The target is the protein-export chaperone SecB from Dyadobacter, and the binder is a 64-residue minibinder.

Target sequence: MASFRIKKVFLVESTFKLDPSVNPGESVEFTLEVVMTNRQTVDETMIISVEVNVNGFGADRIDLLQMAVRMDGLFDLESDLPGPNEDYLANVNAPAIIYPFIREHIASITAKSGIEAILLPPFNFVEQYQKMQERIDAEGEK

Starting binder sequence: GLKERAGYLPPYLLKDKDGNEKVLLFLVIRYPDEDEEIDEEEWEKSKEKLYEESLERWRKRLQQ

Folding the sequences together gives this model.
């Protein structure tokens, strides 16, 4: 069973668009999409890509904010150590390492803008992986 | 801010036109105003609507 060590997390894409003409009013609503967009392994280096999209809305669903951030992580696989299987590393451990960097990036960019800084909540990648596996098993049964 | 509500929606397996798999994790966060009381039924409907809209955008994006 392979285990892994982080080599690098780096920014691939960062976009930020705020509509300065929109007054968010009294309440604000955000949708957060976290997408594992790429997975590959080259010479025992696992490459995992995580994209986070933030869409913010003011009153009456008036568009306020659009952000997209993608970061890639490079991870060395060490086949001689006990640890989770490669699929688990790709869907749980690697995203759990990458996502906090994206959270910090988003907080930093929004802190520089005309809105209050956005600190995204944590994601439970273990729980999400388990739920996804349950859906896949149900679909496979038909 | 200290009254935010977060709603996690089920993960969804998406596929692009080449059959490559992508996993979508989705969350809605609402920051109500100072005196706003959130209607639970409205909140659930809003989350579900936003989730379906997100799925539709991603399906379209991945099939182009």
């Amino acid at each position: 069973m392979a285990s892994f060590r982080i080599k690098k997390v780096f920014l691939v894409e960062s976009t930020f668009k705020l509509d300065p003409s929109v007054n968010p009013g009294e309440s604000v609503e955000f949708t957060l999409e976290v997408v594992m967009t790429n997975r590959q392994t080259v010479d025992e280096t696992m490459i995992i890509s995580v994209e986070v999209n933030v869409n913010g809305f003011g009153a009456d669903r008036i568009d306020l904010l659009q952000m997209a951030v993608r970061m890639d992580g490079l991870f060395d696989l060490e086949s001689d150590l006990p640890g989770p299987n490669e699929d688990y590393l790709a869907n749980v451990n690697a995203p759990a390492i990458i996502y906090p960097f994206i959270r910090e990036h988003i907080a930093s960019i929004t802190a520089k803008s005309g809105i209050e800084a956005i600190l995204l909540p944590p994601f439970n990648f273990v729980e999400q992986y388990q739920k996804m596996q349950e859906r896949i098993d149900a679909e496979g049964e038909k | 801010g200290l009254k935010e509500r977060a709603g996690y929606l089920p993960p969804y397996l998406l596929k692009d036109k080449d059959g490559n798999e992508k996993v979508l994790l989705f969350l809605v966060i609402r920051y109500p105003d100072e005196d706003e009381e959130i209607d639970e039924e409205e909140w659930e409907k809003s989350k579900e609507k936003l989730y379906e809209e997100s799925l539709e955008r991603w399906r379209k994006r991945l099939q182009q």

Every structure here is computed, and every change in binding is a model's forecast rather than a laboratory observation.

Q: The first candidate carries Leu25Val + Glu36Met. Leu25 sits on the binder's third strand, where its backbone pairs with the target's Val34 and its side chain reaches Val34, Met36, Phe123, Phe125 and Gln128. Glu36, in a loop, only grazes the target's Ser27. What do a shorter side chain at 25 and an uncharged one at 36 do?

A: The candidate is predicted to bind more weakly, so the starting design remains the running best. Val25 keeps the backbone pairing but touches only Phe123 and Gln128, and Met36 has no lasting contact. The smaller valine probably fills the greasy pocket less well, though this pair cannot say how much each mutation matters.

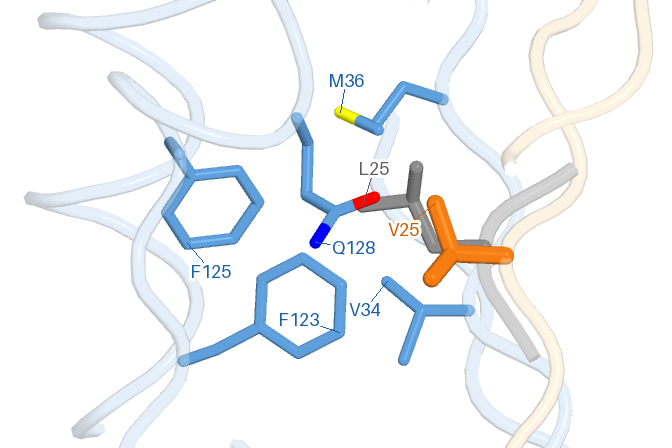
Leu25Val beside the target's Val34, Met36, Phe123, Phe125 and Gln128, with the old side chain gray, the new one orange and target residues blue. Dashes in these pictures mark polar contacts in a single prediction; the text goes by what most predictions agree on, which may be fewer bonds.

Q: Next comes Val28Pro + Asp33Ser, again on the third strand. Val28 lies against the target's Glu29, while Asp33 brushes Glu26 and Ser27. How does the strand take a proline?

A: This one ranks far lower, and the running best stands. Pro28 makes only glancing contact with the target's Phe30 and Thr31, Ser33 touches nothing steadily, and the binder's Tyr8 loses its contact with Phe123. Proline is rigid and has no backbone N-H to offer, so it may disturb the strand, but the two mutations are not separated.

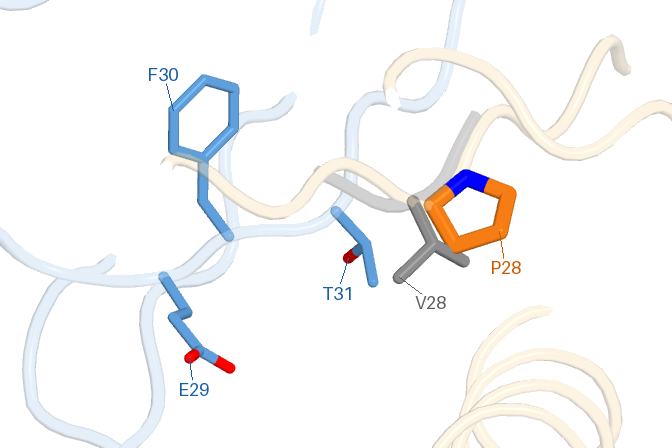
Val28Pro near the target's Glu29, Phe30 and Thr31.

Q: Now a single mutation, Lys22His. Lys22 is on the third strand, where its side chain hydrogen-bonds to the backbone of the target's Thr37 and rests against that residue. Can an aromatic ring take over from a long, charged chain?

A: The candidate is predicted to bind more tightly and becomes the running best, so His22 is carried forward. Histidine still hydrogen-bonds to Thr37 and lies against it. Because the old and new contacts are so alike, they explain little of the gain.

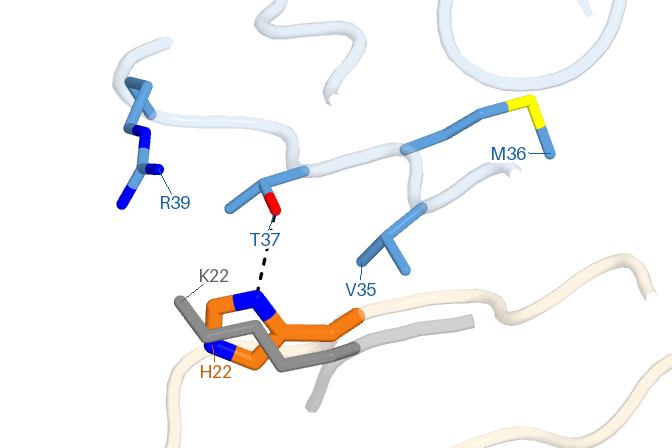
Lys22His near the target's Val35, Met36, Thr37 and Arg39.

Q: Trp43Phe changes the binder's first helix at a position with no lasting contact with the target. Does a residue like that matter?

A: It appears to: the candidate ranks lower, and Trp43 stays. Phe43 does not touch the target either, so the interface contacts offer no explanation. One possible inference is that the larger tryptophan helps hold the binder itself together.

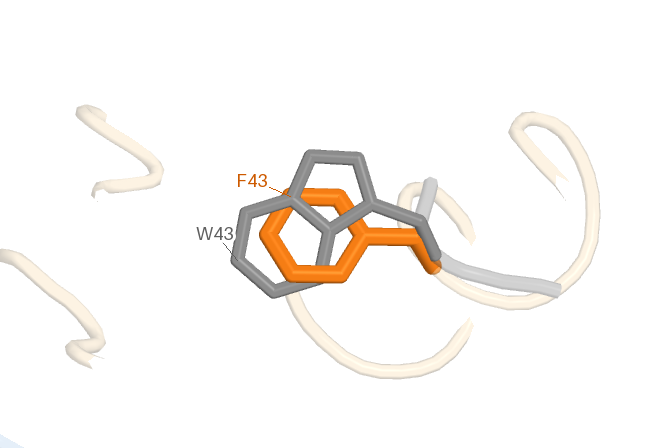
Trp43Phe on the binder's first helix, with no target residue close enough to be drawn.

Q: Gly1Ser + Pro32Ala pairs a loop residue at the start of the chain with one on the third strand. Gly1 does not touch the target, and Pro32 just reaches Glu29. What follows when both change?

A: The pair ranks higher, and Ser1 and Ala32 join the running best. Ser1 remains clear of the target, while Ala32 lightly meets Ser27. Nearby, the binder's Val28 regains contact with Glu29, and Tyr31 again pairs backbone to backbone with the target's Val28. Replacing a rigid proline may let the strand settle, though the trial does not isolate that mutation.

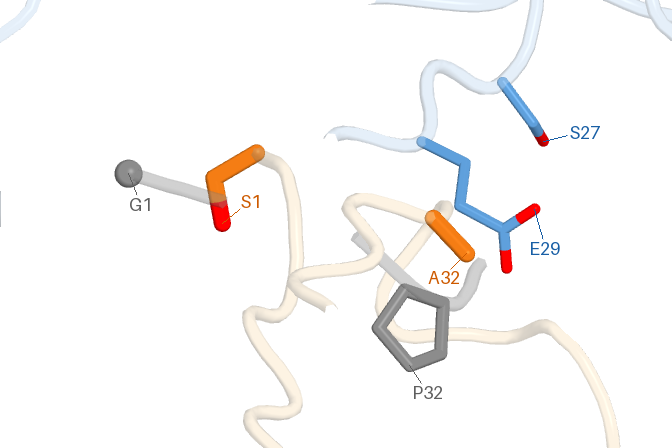
Pro32Ala and Gly1Ser, with the target's Ser27 and Glu29.

Q: Tyr12Lys + Asn20Gln + Tyr31Arg alters the second strand once and the third strand twice. Tyr12 skims the target's Met132 and Arg135, Asn20 has no steady contact, and Tyr31 pairs with Val28 through its backbone while its ring covers Phe30. Do longer polar chains help?

A: The prediction barely moves, and the running best is unchanged. Gln20 now rests on Thr37 and hydrogen-bonds to the backbone of Asn38. Arg31 keeps Tyr31's contacts and adds Glu116, with hydrogen bonds to the backbone of Glu116 and Ala117. Lys12, however, puts a positive charge near the target's Arg135, a likely cost that may offset some of the gains.

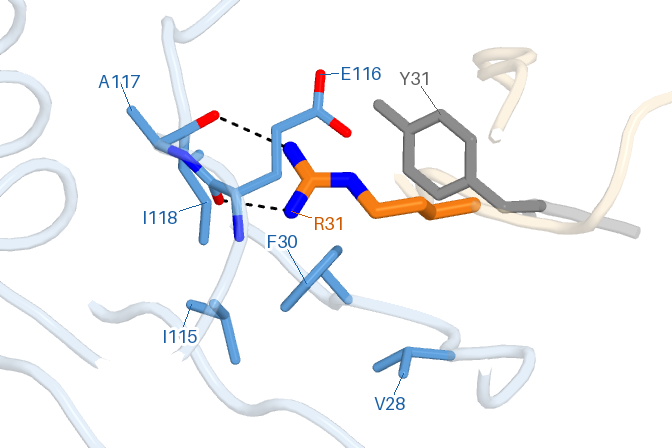
Tyr31Arg near the target's Val28, Phe30, Ile115, Glu116, Ala117 and Ile118.

Q: Ala6Ile + Asn20Gln + Leu27Ala enlarges a first-strand residue, lengthens a polar one and trims a third-strand leucine. Ala6 and Asn20 have no steady target contact. Leu27 pairs with Leu32 through its backbone, and its side chain touches Leu32 and Pro121. What is the net effect?

A: The trio is predicted to bind more tightly, so Ile6, Gln20 and Ala27 enter the running best. Ile6 now covers Pro121, Gln20 reaches Thr37 and the backbone of Asn38, and Ala27 retains the backbone pairing. Perhaps nonpolar Ile6 makes up for the contact with Pro121 that Leu27 gives up, but the trial credits only the combination.

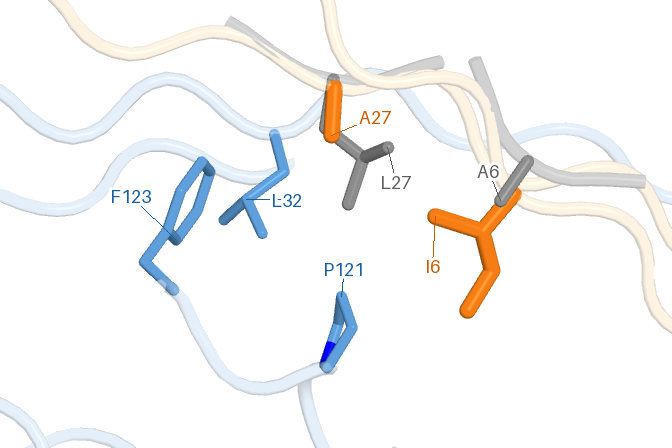
Leu27Ala and Ala6Ile around the target's Leu32, Pro121 and Phe123.

Q: Leu9Met + Tyr31Arg brings the arginine back beside a first-strand change. Leu9 touches Gln128 only in passing, and Tyr31 holds Val28 by its backbone and Phe30 by its ring. Does arginine fare differently without Lys12?

A: The ranking is about level, so nothing is carried forward. Arg31 again reaches Glu116 and the backbone of Ala117, but Met9 has no lasting contact and the binder's Val28 loses Glu29. The new contacts may simply be balanced by such losses.

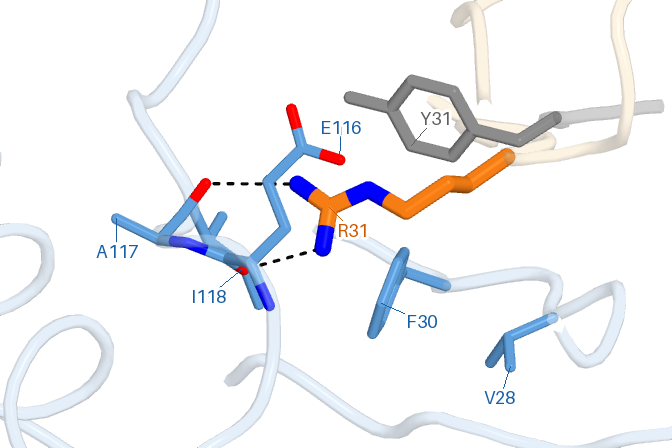
Tyr31Arg near the target's Val28, Phe30, Glu116, Ala117 and Ile118.

Q: Tyr12Lys + Ser46Arg adds two positive charges. Tyr12 lightly touches Met132 and Arg135 from the second strand, and Ser46, on the first helix, lies at the fringe of Glu29 and Arg61. Is extra charge useful here?

A: No real change is predicted, and the running best holds. Arg46 forms a salt bridge with Glu29, and Lys12 forms one with Glu139 while sitting close to the like-charged Arg135. Charged pairs at an exposed edge may gain little overall, because each partner must give up water.

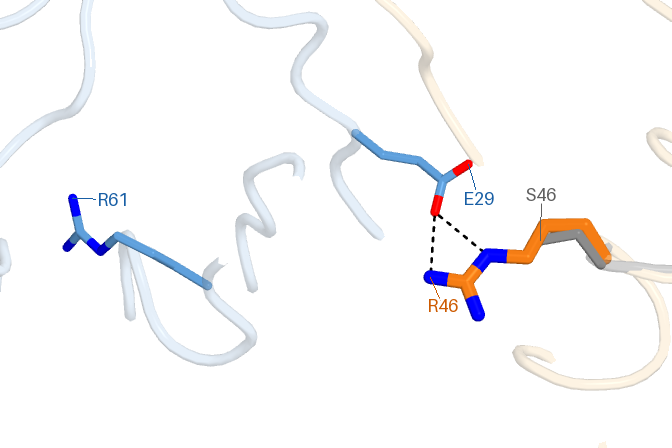
Ser46Arg between the target's Glu29 and Arg61.

Q: In Tyr8Phe + Tyr12Lys + Tyr31Arg, three tyrosines change at once. Tyr8, on the first strand, hydrogen-bonds to the backbone of Pro122 and lies on Phe123. Tyr12 grazes Met132 and Arg135, and Tyr31 meets Val28 and Phe30. How much does losing Tyr8's hydroxyl cost?

A: Little, within this combination: the candidate ranks on a par with the running best, which stays. Phe8 loses the hydrogen bond but lies against Pro121 and Phe123. Arg31 reaches Glu116 and Ala117 as before, and Lys12 faces Arg135. Phe8's retained aromatic ring may soften the loss.

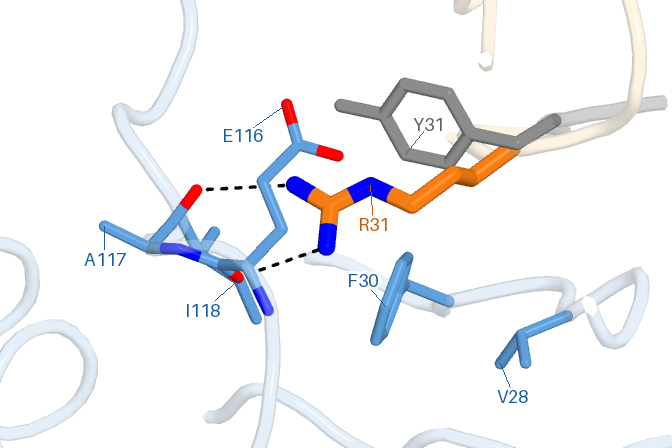
Tyr31Arg with the target's Val28, Phe30, Glu116, Ala117 and Ile118.

Q: Tyr12Lys + Tyr31Arg keeps the native Tyr8. The old Tyr12 is a light neighbor of Met132 and Arg135, and the old Tyr31 pairs with Val28 and covers Phe30. Does the simpler pair stand out?

A: It does not; the two designs are predicted to bind about equally well, and the running best remains. Arg31 repeats its contacts with Glu116 and Ala117, while Lys12 again sits near Arg135. Like charges there could offset part of what arginine adds.

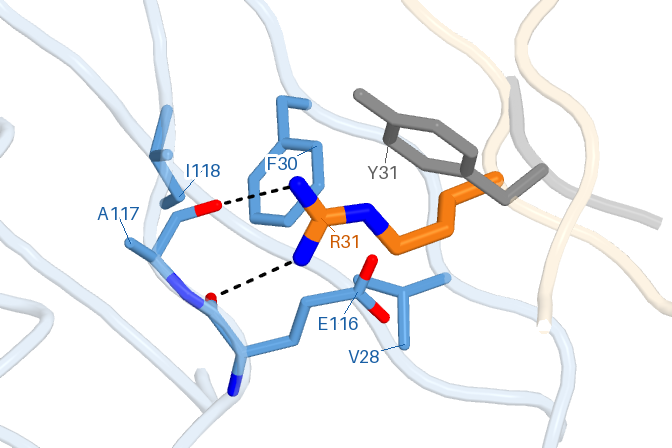
Tyr31Arg beside the target's Val28, Phe30, Glu116, Ala117 and Ile118.

Q: Glu21Gln + Trp58Asn removes a charge from the third strand and a large ring from the first helix. Glu21 brushes Met36 and Thr37. Trp58 hydrogen-bonds to Glu33 and lies over Glu33 and Val35. How much does the ring contribute?

A: Less than its size suggests, since the ranking hardly shifts and the running best stays. Gln21 grazes Met36, Thr37 and Asn38. Asn58 loses the broad contact but keeps the hydrogen bond to Glu33, which may be why the change is tolerated.

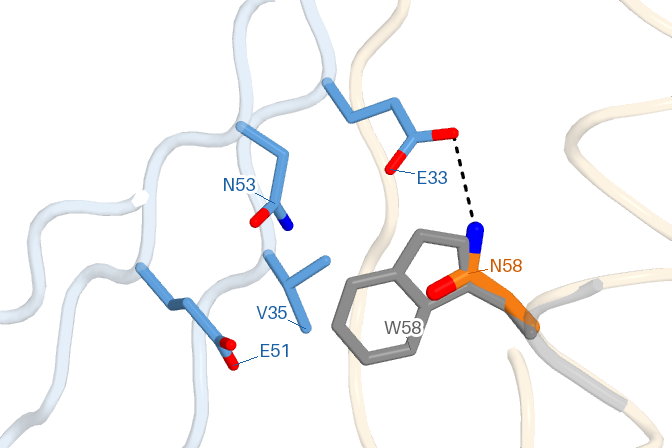
Trp58Asn near the target's Glu33, Val35, Glu51 and Asn53.

Q: Ile29Val + Leu50Phe swaps nonpolar residues for nonpolar residues. Ile29, on the third strand, pairs with Phe30 through its backbone and touches Pro121. Leu50, on the first helix, rests on Thr31. Does the redistribution of bulk matter?

A: The outcome is roughly even, with no new running best. Val29 keeps the pairing and touches both Phe30 and Pro121, while Phe50 covers Thr31 and Glu33. Elsewhere, Leu24 loses Glu33 and Phe26 loses Thr31, so the nonpolar contact may be moved around more than increased.

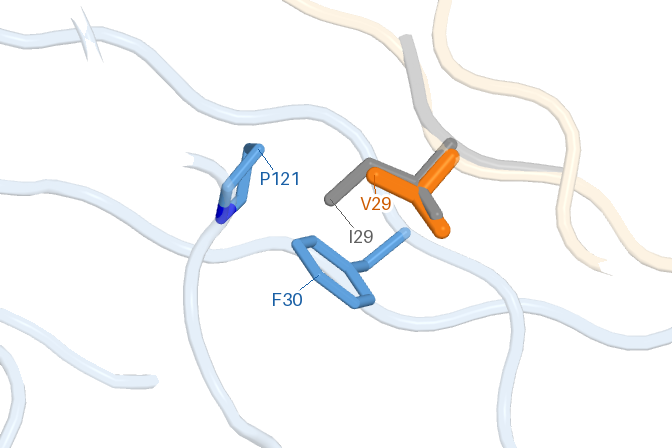
Ile29Val near the target's Phe30 and Pro121.

Q: Phe26Ala + Arg61Glu cuts back a third-strand ring and reverses a charge on the first helix. Phe26 covers Thr31 and Glu33, and Arg61 forms a salt bridge with Glu51. What do these changes do together?

A: The candidate is predicted to bind more weakly, and both original residues stay. Ala26 only skims Leu32 and Phe123, and Glu61 has no steady contact. Losing a large aromatic surface and putting a negative charge where one faced Glu51 are both plausible costs, but their shares are unknown.

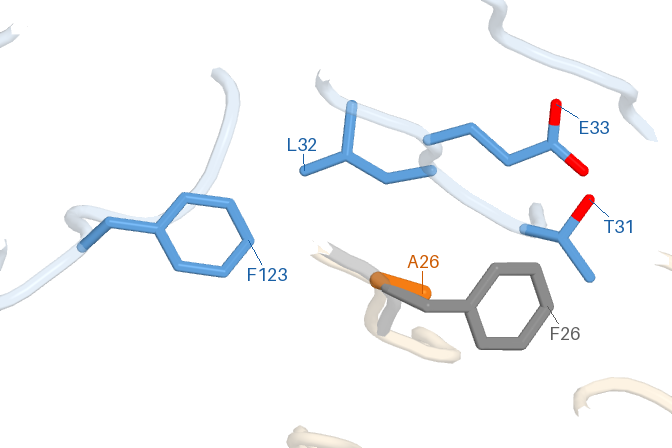
Phe26Ala near the target's Thr31, Leu32, Glu33 and Phe123.

Q: Ile6Glu + Ile29Val + Ser46Gly touches two strands and the first helix. Ile6 rests on Pro121, Ile29 pairs with Phe30 and also meets Pro121, and Ser46 lightly approaches Glu29 and Arg61. Can a charged residue sit at position 6?

A: This trio ranks lower, leaving the running best in place. Glu6 still touches Pro121, Val29 keeps its pairing and adds Phe30, and Gly46 touches nothing steadily. Tyr31 also loses both its backbone pairing with Val28 and its contact with Phe30. A charge against nonpolar Pro121 is a plausible drawback, but not an isolated one.

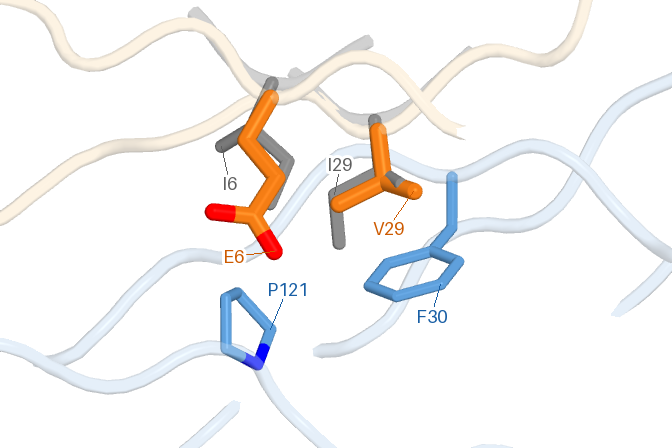
Ile29Val and Ile6Glu around the target's Phe30 and Pro121.

Q: Leu25Val now appears alone. In the running best, Leu25 still pairs with Val34 and reaches Val34, Met36, Phe123, Phe125 and Gln128. What does the single mutation show?

A: It ranks lower by itself, so Leu25 is kept. Val25 holds the backbone pairing but again touches only Phe123 and Gln128. With no partner mutation to blame, the likely reason is the smaller nonpolar surface.

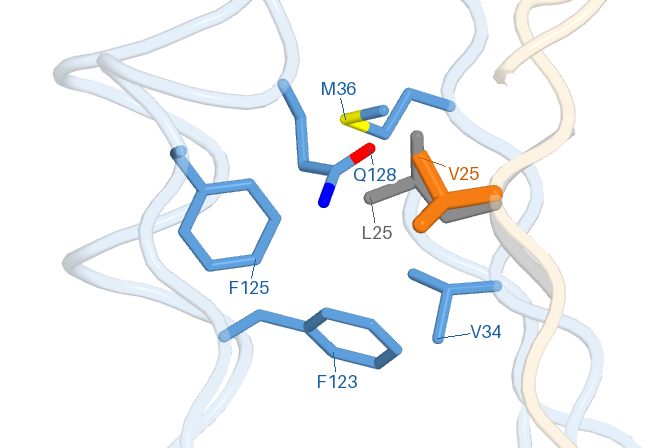
Leu25Val beside the target's Val34, Met36, Phe123, Phe125 and Gln128.

Q: Tyr8Phe + Tyr12Lys + Asp33Lys changes one residue on each strand. Tyr8 hydrogen-bonds to the backbone of Pro122 and lies on Phe123, Tyr12 grazes Met132 and Arg135, and Asp33 brushes Glu26. Does reversing the charge at 33 pay off?

A: There is no clear shift in predicted binding, and the running best is retained. Lys33 forms a salt bridge with Glu26, and Lys12 forms one with Glu139 despite nearby Arg135. Phe8 keeps Phe123 but loses the hydrogen bond, which may offset some of the added attraction.

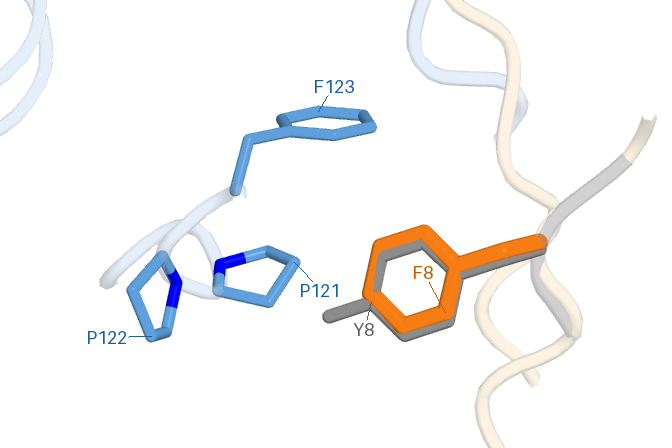
Tyr8Phe near the target's Pro121, Pro122 and Phe123.

The overall best is therefore the design with Gly1Ser, Ala6Ile, Asn20Gln, Lys22His, Leu27Ala and Pro32Ala, which ranks far higher than the start.

Final binder sequence: SLKERIGYLPPYLLKDKDGQEHVLLFAVIRYADEDEEIDEEEWEKSKEKLYEESLERWRKRLQQ

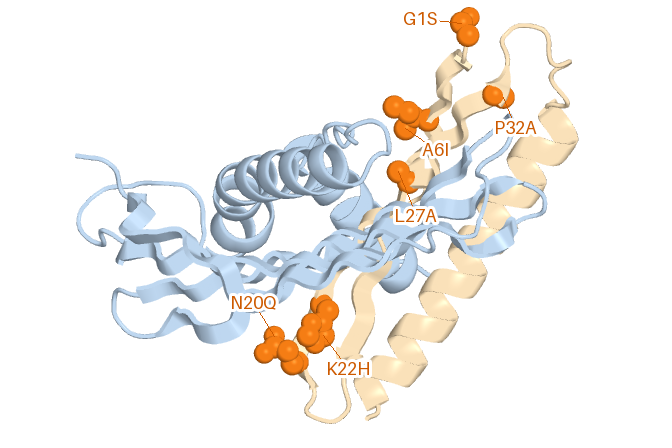
The whole final complex, target pale blue and binder pale orange, with the side chains that differ from the start as orange spheres.

What does this target want from a binder? The predictions favor a third strand that pairs along the target's edge from Val28 to Met36, with Leu25 as its clearest anchor. That position wants a full-sized nonpolar side chain, because valine ranks lower both alone and in company. Phe26 probably belongs to the same core, though its only test also changes Arg61. Near Pro121, a nonpolar residue at position 6 looks suitable and glutamate doubtful, but both were tested only in combinations. At Thr37, His22 is favored over lysine, and Gln20 is a reasonable polar neighbor.

On the helix, Ser54, Arg57 and Trp58 meet the target's Glu33, and Arg61 meets Glu51, so polar or positive groups suit this side. Trp58 can apparently shrink to asparagine if the hydrogen bond remains. Positions 12 and 31 accept lysine and arginine without a predicted gain, so new contacts alone are no promise of tighter binding.

The predictions advise against trimming Leu25 and against replacing Trp43, even though Trp43 never touches the target. They also urge caution with proline inside the pairing strand and with negative charge facing Glu51, two warnings that rest on paired mutations.